Client: The target is a bacterial Ig-like domain-containing protein from Pseudomonas: MSTPDEQNTQPAPPTITLPEEGSTTGPATLLLGSGIPGALVQVWNIENTHSLGDGQVSANGRWAFSISGAQFPGPQGIRAHQMWEGITSEWSEERKYTVRLRPAIDVPVIIEPQEGAKVDAVPVFSGNVTQATGLVNIFDLDTGLEIARANVDSTRQWRTQVTQPLPAGQYRTSAVHNIDGKNSDWGRVRTFTVTVNSKT
The starting minibinder is: MKLTRRFKYQVIYAAEDKATSSQLNEMYDIADMGLTRKEFRKAIKKTSVPDDVKEELLNFLDRLWKHMGYTDEED

This is the structural model for those sequences.
Amino acid sequence: MSTPDEQNTQPAPPTITLPEEGSTTGPATLLLGSGIPGALVQVWNIENTHSLGDGQVSANGRWAFSISGAQFPGPQGIRAHQMWEGITSEWSEERKYTVRLRPAIDVPVIIEPQEGAKVDAVPVFSGNVTQATGLVNIFDLDTGLEIARANVDSTRQWRTQVTQPLPAGQYRTSAVHNIDGKNSDWGRVRTFTVTVNSKT
Amino acid sequence: MKLTRRFKYQVIYAAEDKATSSQLNEMYDIADMGLTRKEFRKAIKKTSVPDDVKEELLNFLDRLWKHMGYTDEED
Repeated sequence: MSTPDEQNTQPAPPTITLPEEGSTTGPATLLLGSGIPGALVQVWNIENTHSLGDGQVSANGRWAFSISGAQFPGPQGIRAHQMWEGITSEWSEERKYTVRLRPAIDVPVIIEPQEGAKVDAVPVFSGNVTQATGLVNIFDLDTGLEIARANVDSTRQWRTQVTQPLPAGQYRTSAVHNIDGKNSDWGRVRTFTVTVNSKT
Repeated sequence: MKLTRRFKYQVIYAAEDKATSSQLNEMYDIADMGLTRKEFRKAIKKTSVPDDVKEELLNFLDRLWKHMGYTDEED
């Protein structure tokens, strides 16, 4: 139902936190911000020629996903809006940033868990990097907390297991490659669901 | 003209979520070599990467080449 005073019922635009205004990112740009829990956030390029992805706002008011596809190097402009209870917000302010060619310290690739997998409370994380050294740190993007870390082996691969059991629920994770205290950009977001049942 | 390492890694990024760990390492080894665009294309075609992923990757190669302002004469 709409009323004459729809400003009191129309959701506000979502907030974009990453990428920061005026920043430089690699091509695997992490999009992250805040919104109304349960709303659907959609991000588009400023020219409205293509969607850059969408994601649901989690219970703590945060949303996060990797930009769809790979971006070309150069200046970028994006904006977001959210739909809540069938009503779409206005667009956010434009977020401006620059994409560079891949940096020397490059992002990790998460191979396990597979995108959308159902896992037990102590999942294995595994994948690749582009340099055979350093650490991979895996973060829960909803809480900002590190949940696992791995040493990189001589074949540019890594594997680790979560040590503190994860509560059941949906997870949005990403990782960085750390070499001598310096972090890569954020890797592509990996999502999965932790179930309480050890088998299904 | 030889492609920069960063250019080749940018191209591989388009396929990273569609490859196995072993296939990624094949492509990373190729990206670390000094290769022209033609040589890079040929090397990627010889990998164990699935043909549809190769096609996508090589189409992105040509699009990125043009985006960076290069011409076929610079190949």
Where do they meet?

Consultant: Mostly on target loops. Binder helix 1 lies against target Pro27, Leu101, Arg102 and Arg188, helix 2 against target Val109, Asn128 and Arg156, and helix 4 against target Phe72 and Pro73. All structures and binding changes here are computed, with no measurement to confirm them. Each variant is built on and compared with the reference, the best design so far.

Client: Does p.Gln10Tyr improve or worsen binding?

Consultant: It greatly improves predicted binding and becomes the reference. In helix 1, tyrosine keeps glutamine's contacts with target Pro27, Leu101 and the Gln71 backbone, gives up a hydrogen bond to the Arg102 backbone, and reaches Pro73. An aromatic ring plausibly suits this nonpolar patch. Binder Glu16 and Asp72 also gain salt bridges to target Arg188 and Arg102, respectively.

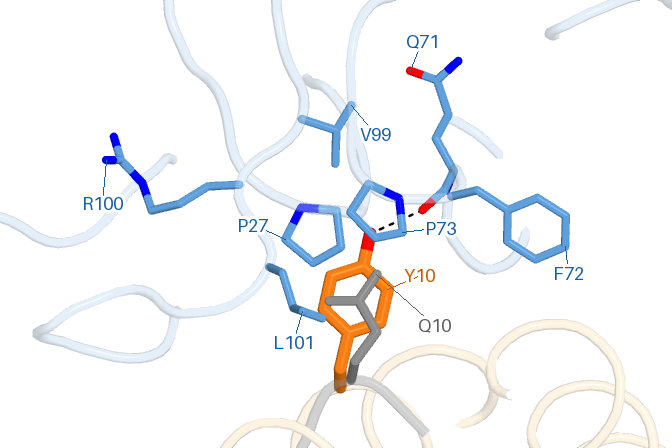
The p.Gln10Tyr swap, old side chain gray and new orange, with target residues including Pro27, Gln71, Pro73 and Leu101 in blue. Each close-up shows one of several predicted models, with close polar atoms joined by dashes; a bond that most other predictions lack is treated as absent in the text.

Client: What is the expected outcome of p.Tyr13Arg?

Consultant: Probably diminished binding, so the reference stays. This helix 1 arginine gains a salt bridge to target Asp106 but loses tyrosine's contacts with target Ala28 and Arg188. The binder's tail also loses contacts with target Arg102.

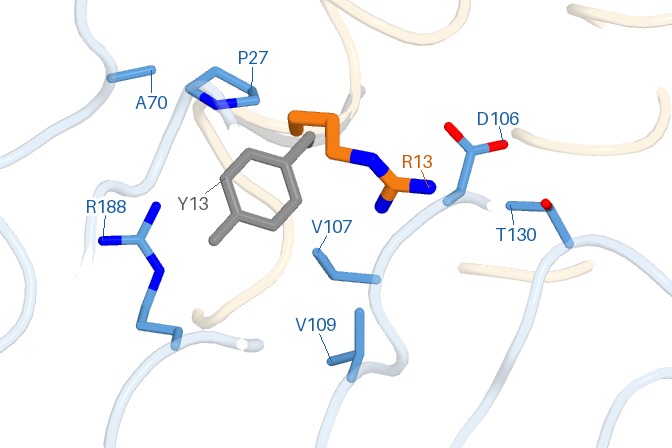
The p.Tyr13Arg swap near target Pro27, Asp106 and Arg188.

Client: Give me a call on p.Tyr13Arg/p.Ala19Met: keep, cut, or indifferent?

Consultant: Keep; predicted binding improves, and both swaps enter the reference. Binder Arg13 again pairs with target Asp106, this time retaining a backbone hydrogen bond to target Arg188. Since arginine alone fares worse, Met19 makes the difference. Its own contacts don't explain why: like alanine, this loop residue only grazes target Ile111.

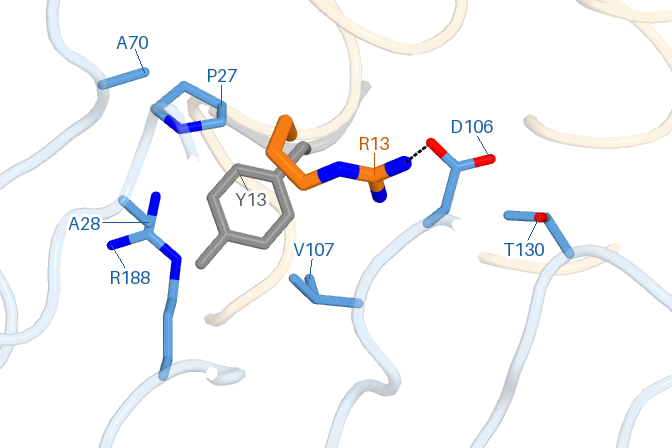
The p.Tyr13Arg swap among target Pro27, Ala28, Asp106 and Arg188.

Client: Does p.Asp32Glu make the association less stable?

Consultant: No, modelled stability is about the same, and Asp32 stays. The longer side chain loses a salt bridge from helix 2 to target Arg156, suggesting that this pairing adds little.

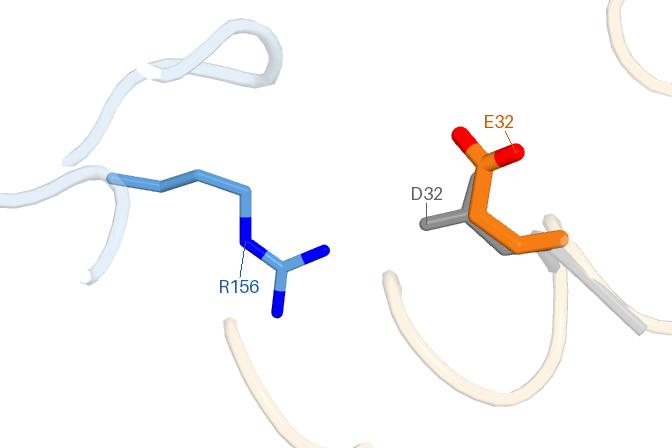
The p.Asp32Glu swap beside target Arg156.

Client: Does the p.Met19Arg variant enhance binding?

Consultant: No, predicted binding falls sharply, so Met19 stays. Either residue merely brushes target Ile111, but binder Arg13 loses contact with target Pro27 and Arg188, and binder Glu16 stops packing against Arg188. Position 19 may act indirectly, through the loop's shape.

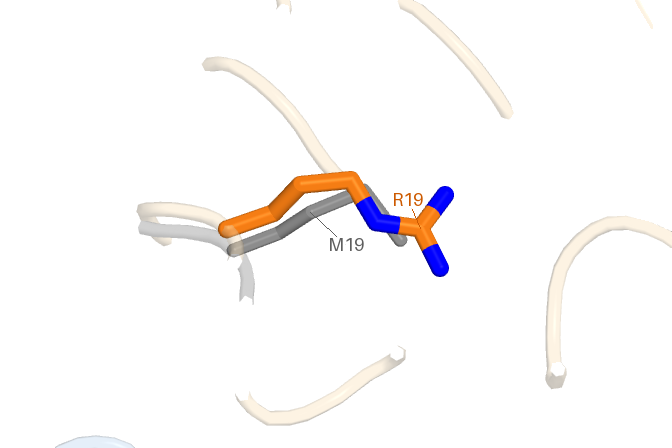
The p.Met19Arg swap, with no target residue close enough to draw.

Client: Would p.Asp75Asn strengthen the binder's grip?

Consultant: No, computed binding stays roughly level, and the reference stands. Removing this side-chain charge from the tail breaks a salt bridge to target Arg102, which appears dispensable.

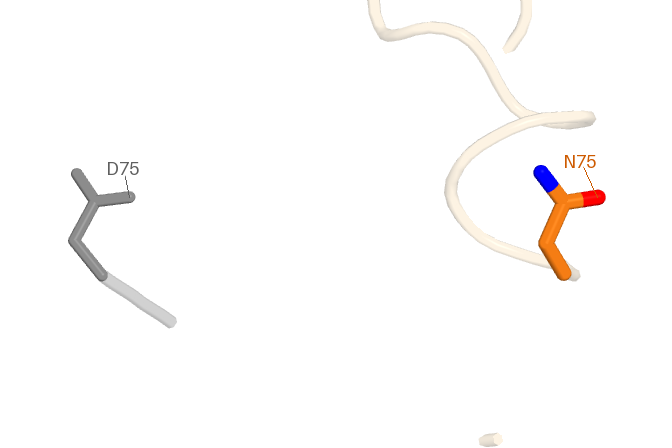
The p.Asp75Asn swap, with the old binder laid onto the new pose and no target residue near enough to draw.

Client: Does p.Arg6Glu/p.Glu16Asp improve or worsen binding?

Consultant: Neither; the prediction is neutral, and neither swap carries forward. In helix 1, Glu6 trades a hydrogen bond to the target Pro103 backbone for a salt bridge to Arg102. In the following loop, Asp16 still touches target Val109 and pairs with Arg188. The swaps could each be harmless or could offset one another.

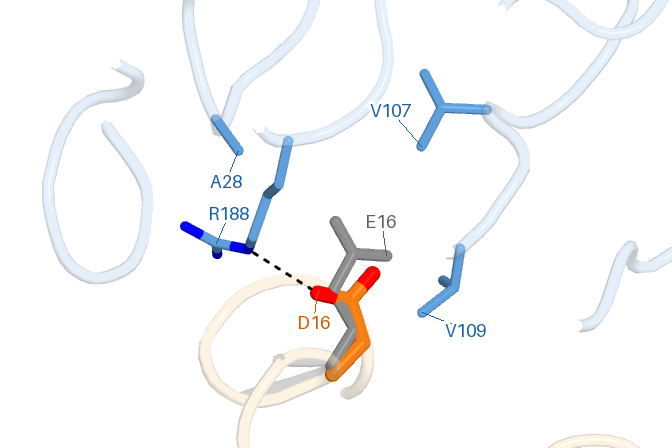
The p.Glu16Asp swap near target Val109 and Arg188.

Client: What should I expect from p.Glu16Arg/p.Leu64Val?

Consultant: Probably much weaker binding, so both are dropped. No reliable bound arrangement emerges. In the reference, binder Glu16 pairs with target Arg188, and Leu64 in helix 4 rests on target Pro73. Charge repulsion or valine's shorter reach could be responsible.

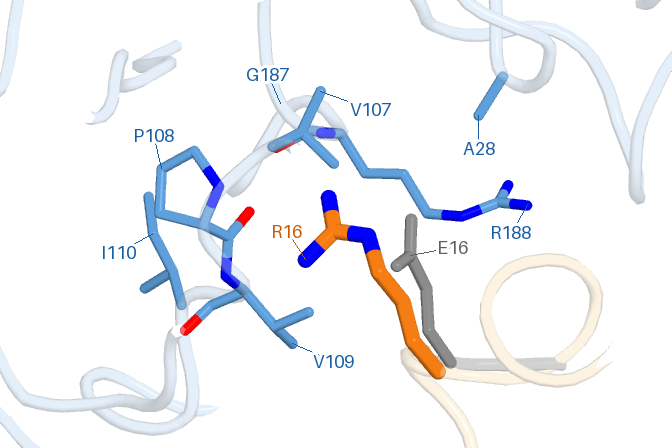
The p.Glu16Arg swap laid onto the reference pose, near target Val109 and Arg188.

Client: Keep, cut, or indifferent on p.Ala14Thr/p.His67Asp?

Consultant: Cut; predicted binding is far worse, and the binder's placement is uncertain. Ala14 in helix 1 skims target Gly69, Ala70 and Arg188, while His67 in helix 4 lies against target Phe72 and Pro73, hydrogen bonding to the latter's backbone. Threonine may crowd its neighbours, or aspartate may suit that nonpolar surface poorly.

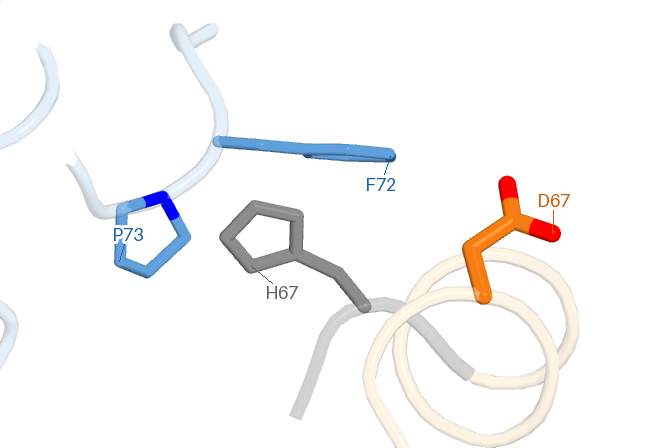
The p.His67Asp swap beside target Phe72 and Pro73.

Client: Does p.Ser21Glu/p.Phe60Tyr destabilize the association?

Consultant: Yes, severely in the prediction, with no dependable pose, so neither is kept. Ser21 in helix 2 hydrogen bonds to target Asn128 and Gln157, where glutamate may not fit. Phe60 in helix 4 covers target Ala70 and Phe72, where a hydroxyl could be costly to bury. The effects can't be separated.

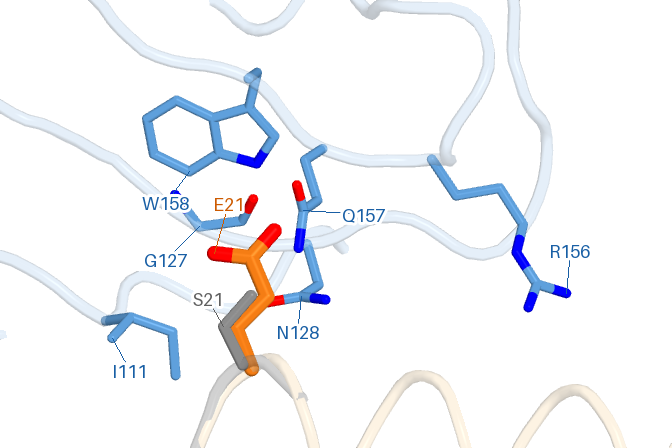
The p.Ser21Glu swap laid onto the reference pose, near target Asn128 and Gln157.

Client: Does p.Glu16Thr enhance binding?

Consultant: No, it reduces predicted binding, so Glu16 stays. Threonine still touches target Val109 but cannot form the salt bridge to Arg188. Together with the neutral Asp16 variant, this suggests that negative charge matters here.

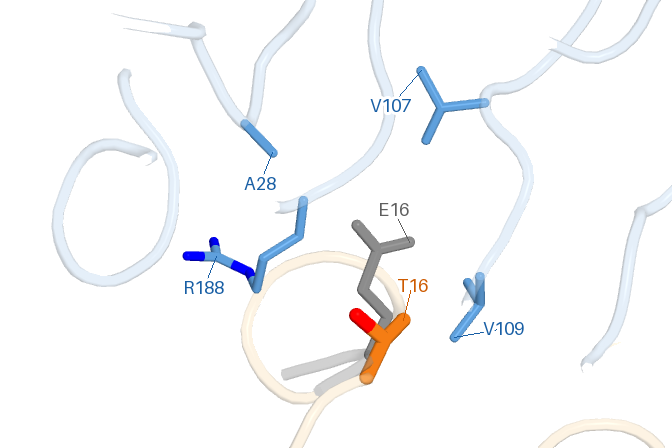
The p.Glu16Thr swap near target Val109 and Arg188.

Client: Would p.Tyr28Arg tighten the grip?

Consultant: No, the modelled grip weakens, and Tyr28 stays. This helix 2 ring spans target Val129, Thr130 and Arg156. Arginine keeps only Thr130 and hydrogen bonds to target Asn128, while binder Ser21, Leu24 and Asn25 each lose a contact with that residue. It seems to disturb an existing network.

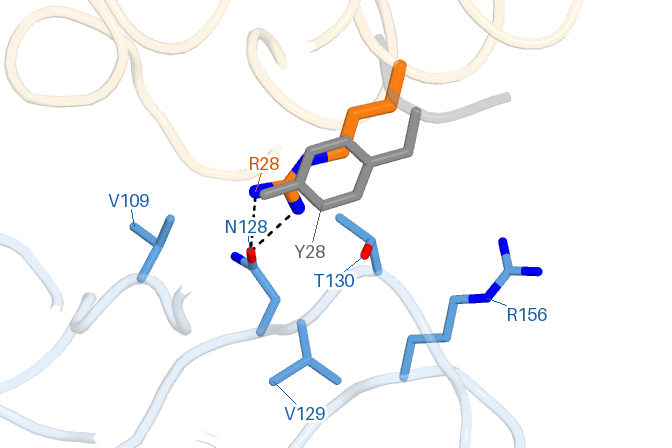
The p.Tyr28Arg swap near target Asn128, Thr130 and Arg156.

Client: Is binding better or worse with p.Ala14Lys/p.Tyr28Arg?

Consultant: It is predicted to be far worse, without a trustworthy pose, so the reference holds. The drop exceeds that of p.Tyr28Arg alone, suggesting that lysine adds harm, perhaps by bringing bulk and positive charge near target Arg188.

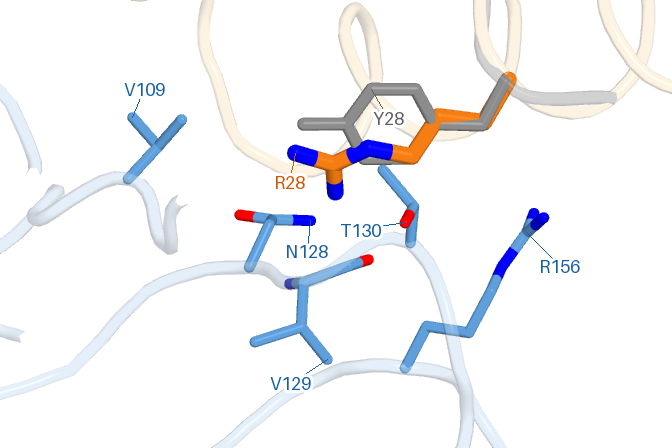
The p.Tyr28Arg swap laid onto the reference pose, near target Asn128, Val129 and Thr130.

Client: What is the expected result of p.Tyr10His/p.Phe40Tyr?

Consultant: Probably diminished binding, so neither is adopted. Histidine keeps tyrosine's target partners, and position 40 in helix 3 has no stable target contact either way. Binder His67 loses packing against target Pro73, but other contacts form, so the cause is unclear.

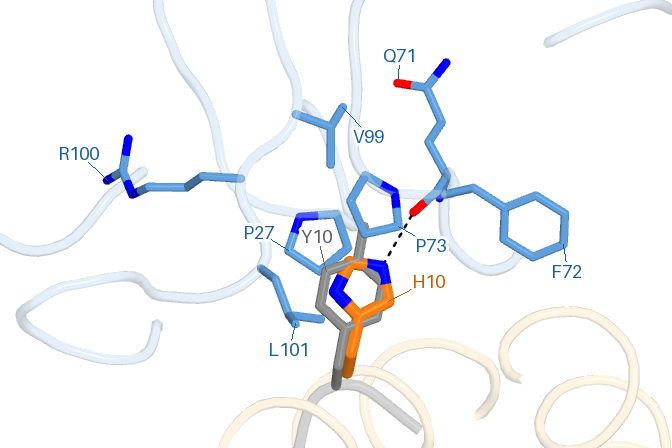
The p.Tyr10His swap among target Pro27, Gln71, Pro73 and Leu101.

Client: What is your call on p.Asp17Lys/p.Arg63Ile?

Consultant: Cut; computed binding worsens greatly, and the binder can't be placed reliably. Its loop residue Asp17 touches target Arg188, which might repel lysine. Arg63 in helix 4 lies against target Phe72, which isoleucine might not reach. Either could account for the loss.

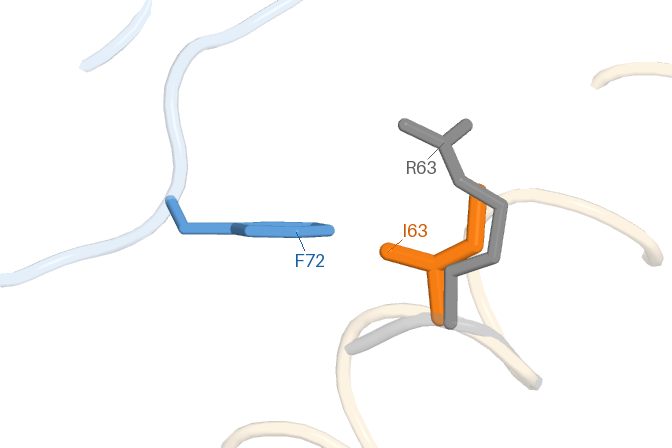
The p.Arg63Ile swap laid onto the reference pose, beside target Phe72.

Client: Does p.Leu24Met/p.Asp75Asn make the complex less stable?

Consultant: Yes, predicted stability drops steeply, and both are discarded. Since p.Asp75Asn alone is neutral, methionine is the likely cause. Leu24 in helix 2 nestles against target Val109 and Asn128, whereas methionine only grazes Ile111, and binder Arg13 loses its bridge to target Asp106. Leucine's branched shape seems to matter.

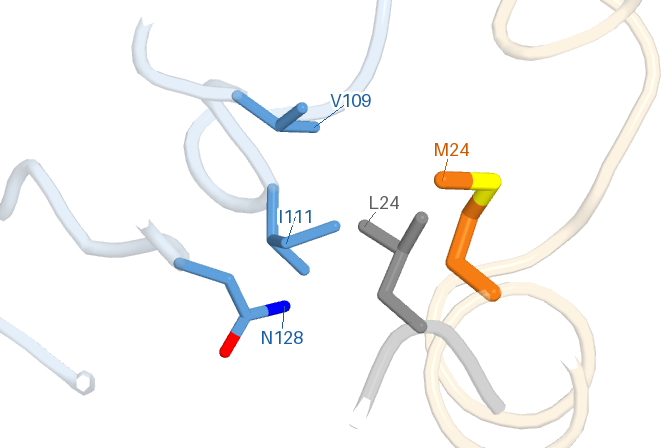
The p.Leu24Met swap near target Val109, Ile111 and Asn128.

Client: Does p.Arg13Ser/p.Leu64Gln enhance binding?

Consultant: No, expected binding is much reduced, with no credible pose, so the reference remains. Serine cannot replace arginine's salt bridge to target Asp106, and glutamine puts a polar group where leucine meets target Pro73. Both may contribute.

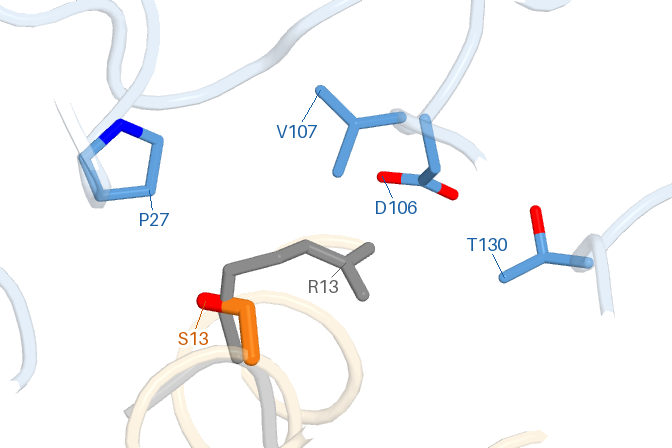
The p.Arg13Ser swap laid onto the reference pose, near target Pro27 and Asp106.

Client: Which design is best overall?

Consultant: The p.Gln10Tyr/p.Tyr13Arg/p.Ala19Met variant, which has a confidently modelled interface and is predicted to bind far better than the start: MKLTRRFKYYVIRAAEDKMTSSQLNEMYDIADMGLTRKEFRKAIKKTSVPDDVKEELLNFLDRLWKHMGYTDEED

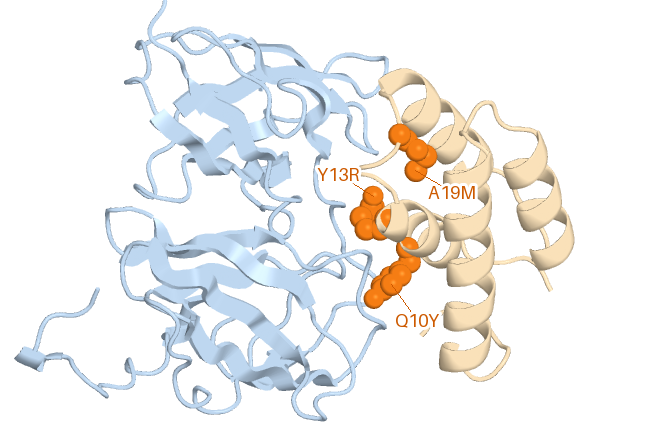
The whole final complex, target pale blue and binder pale orange, with side chains that differ from the start as orange spheres.

Client: So what does this target want from a binder?

Consultant: The predictions favor tyrosine at binder position 10 against target Pro27, Pro73 and Leu101, an acid at 16 facing target Arg188, and binder Leu24 and Tyr28 along the target surface around Asn128. Binder Arg13, facing target Asp106, is favored here only alongside Met19.

With less certainty, because the swaps come in pairs, they favor keeping the binder's Ala14 and Ser21 small, Asp17 acidic, and Phe60, Arg63, Leu64 and His67 packed around target Phe72 and Pro73. The salt bridges from binder Asp32 and Asp75 look optional. The predictions argue against adding positive charge at binder positions 19 and 28, and possibly at 14, 16 and 17, which lie near target Arg188.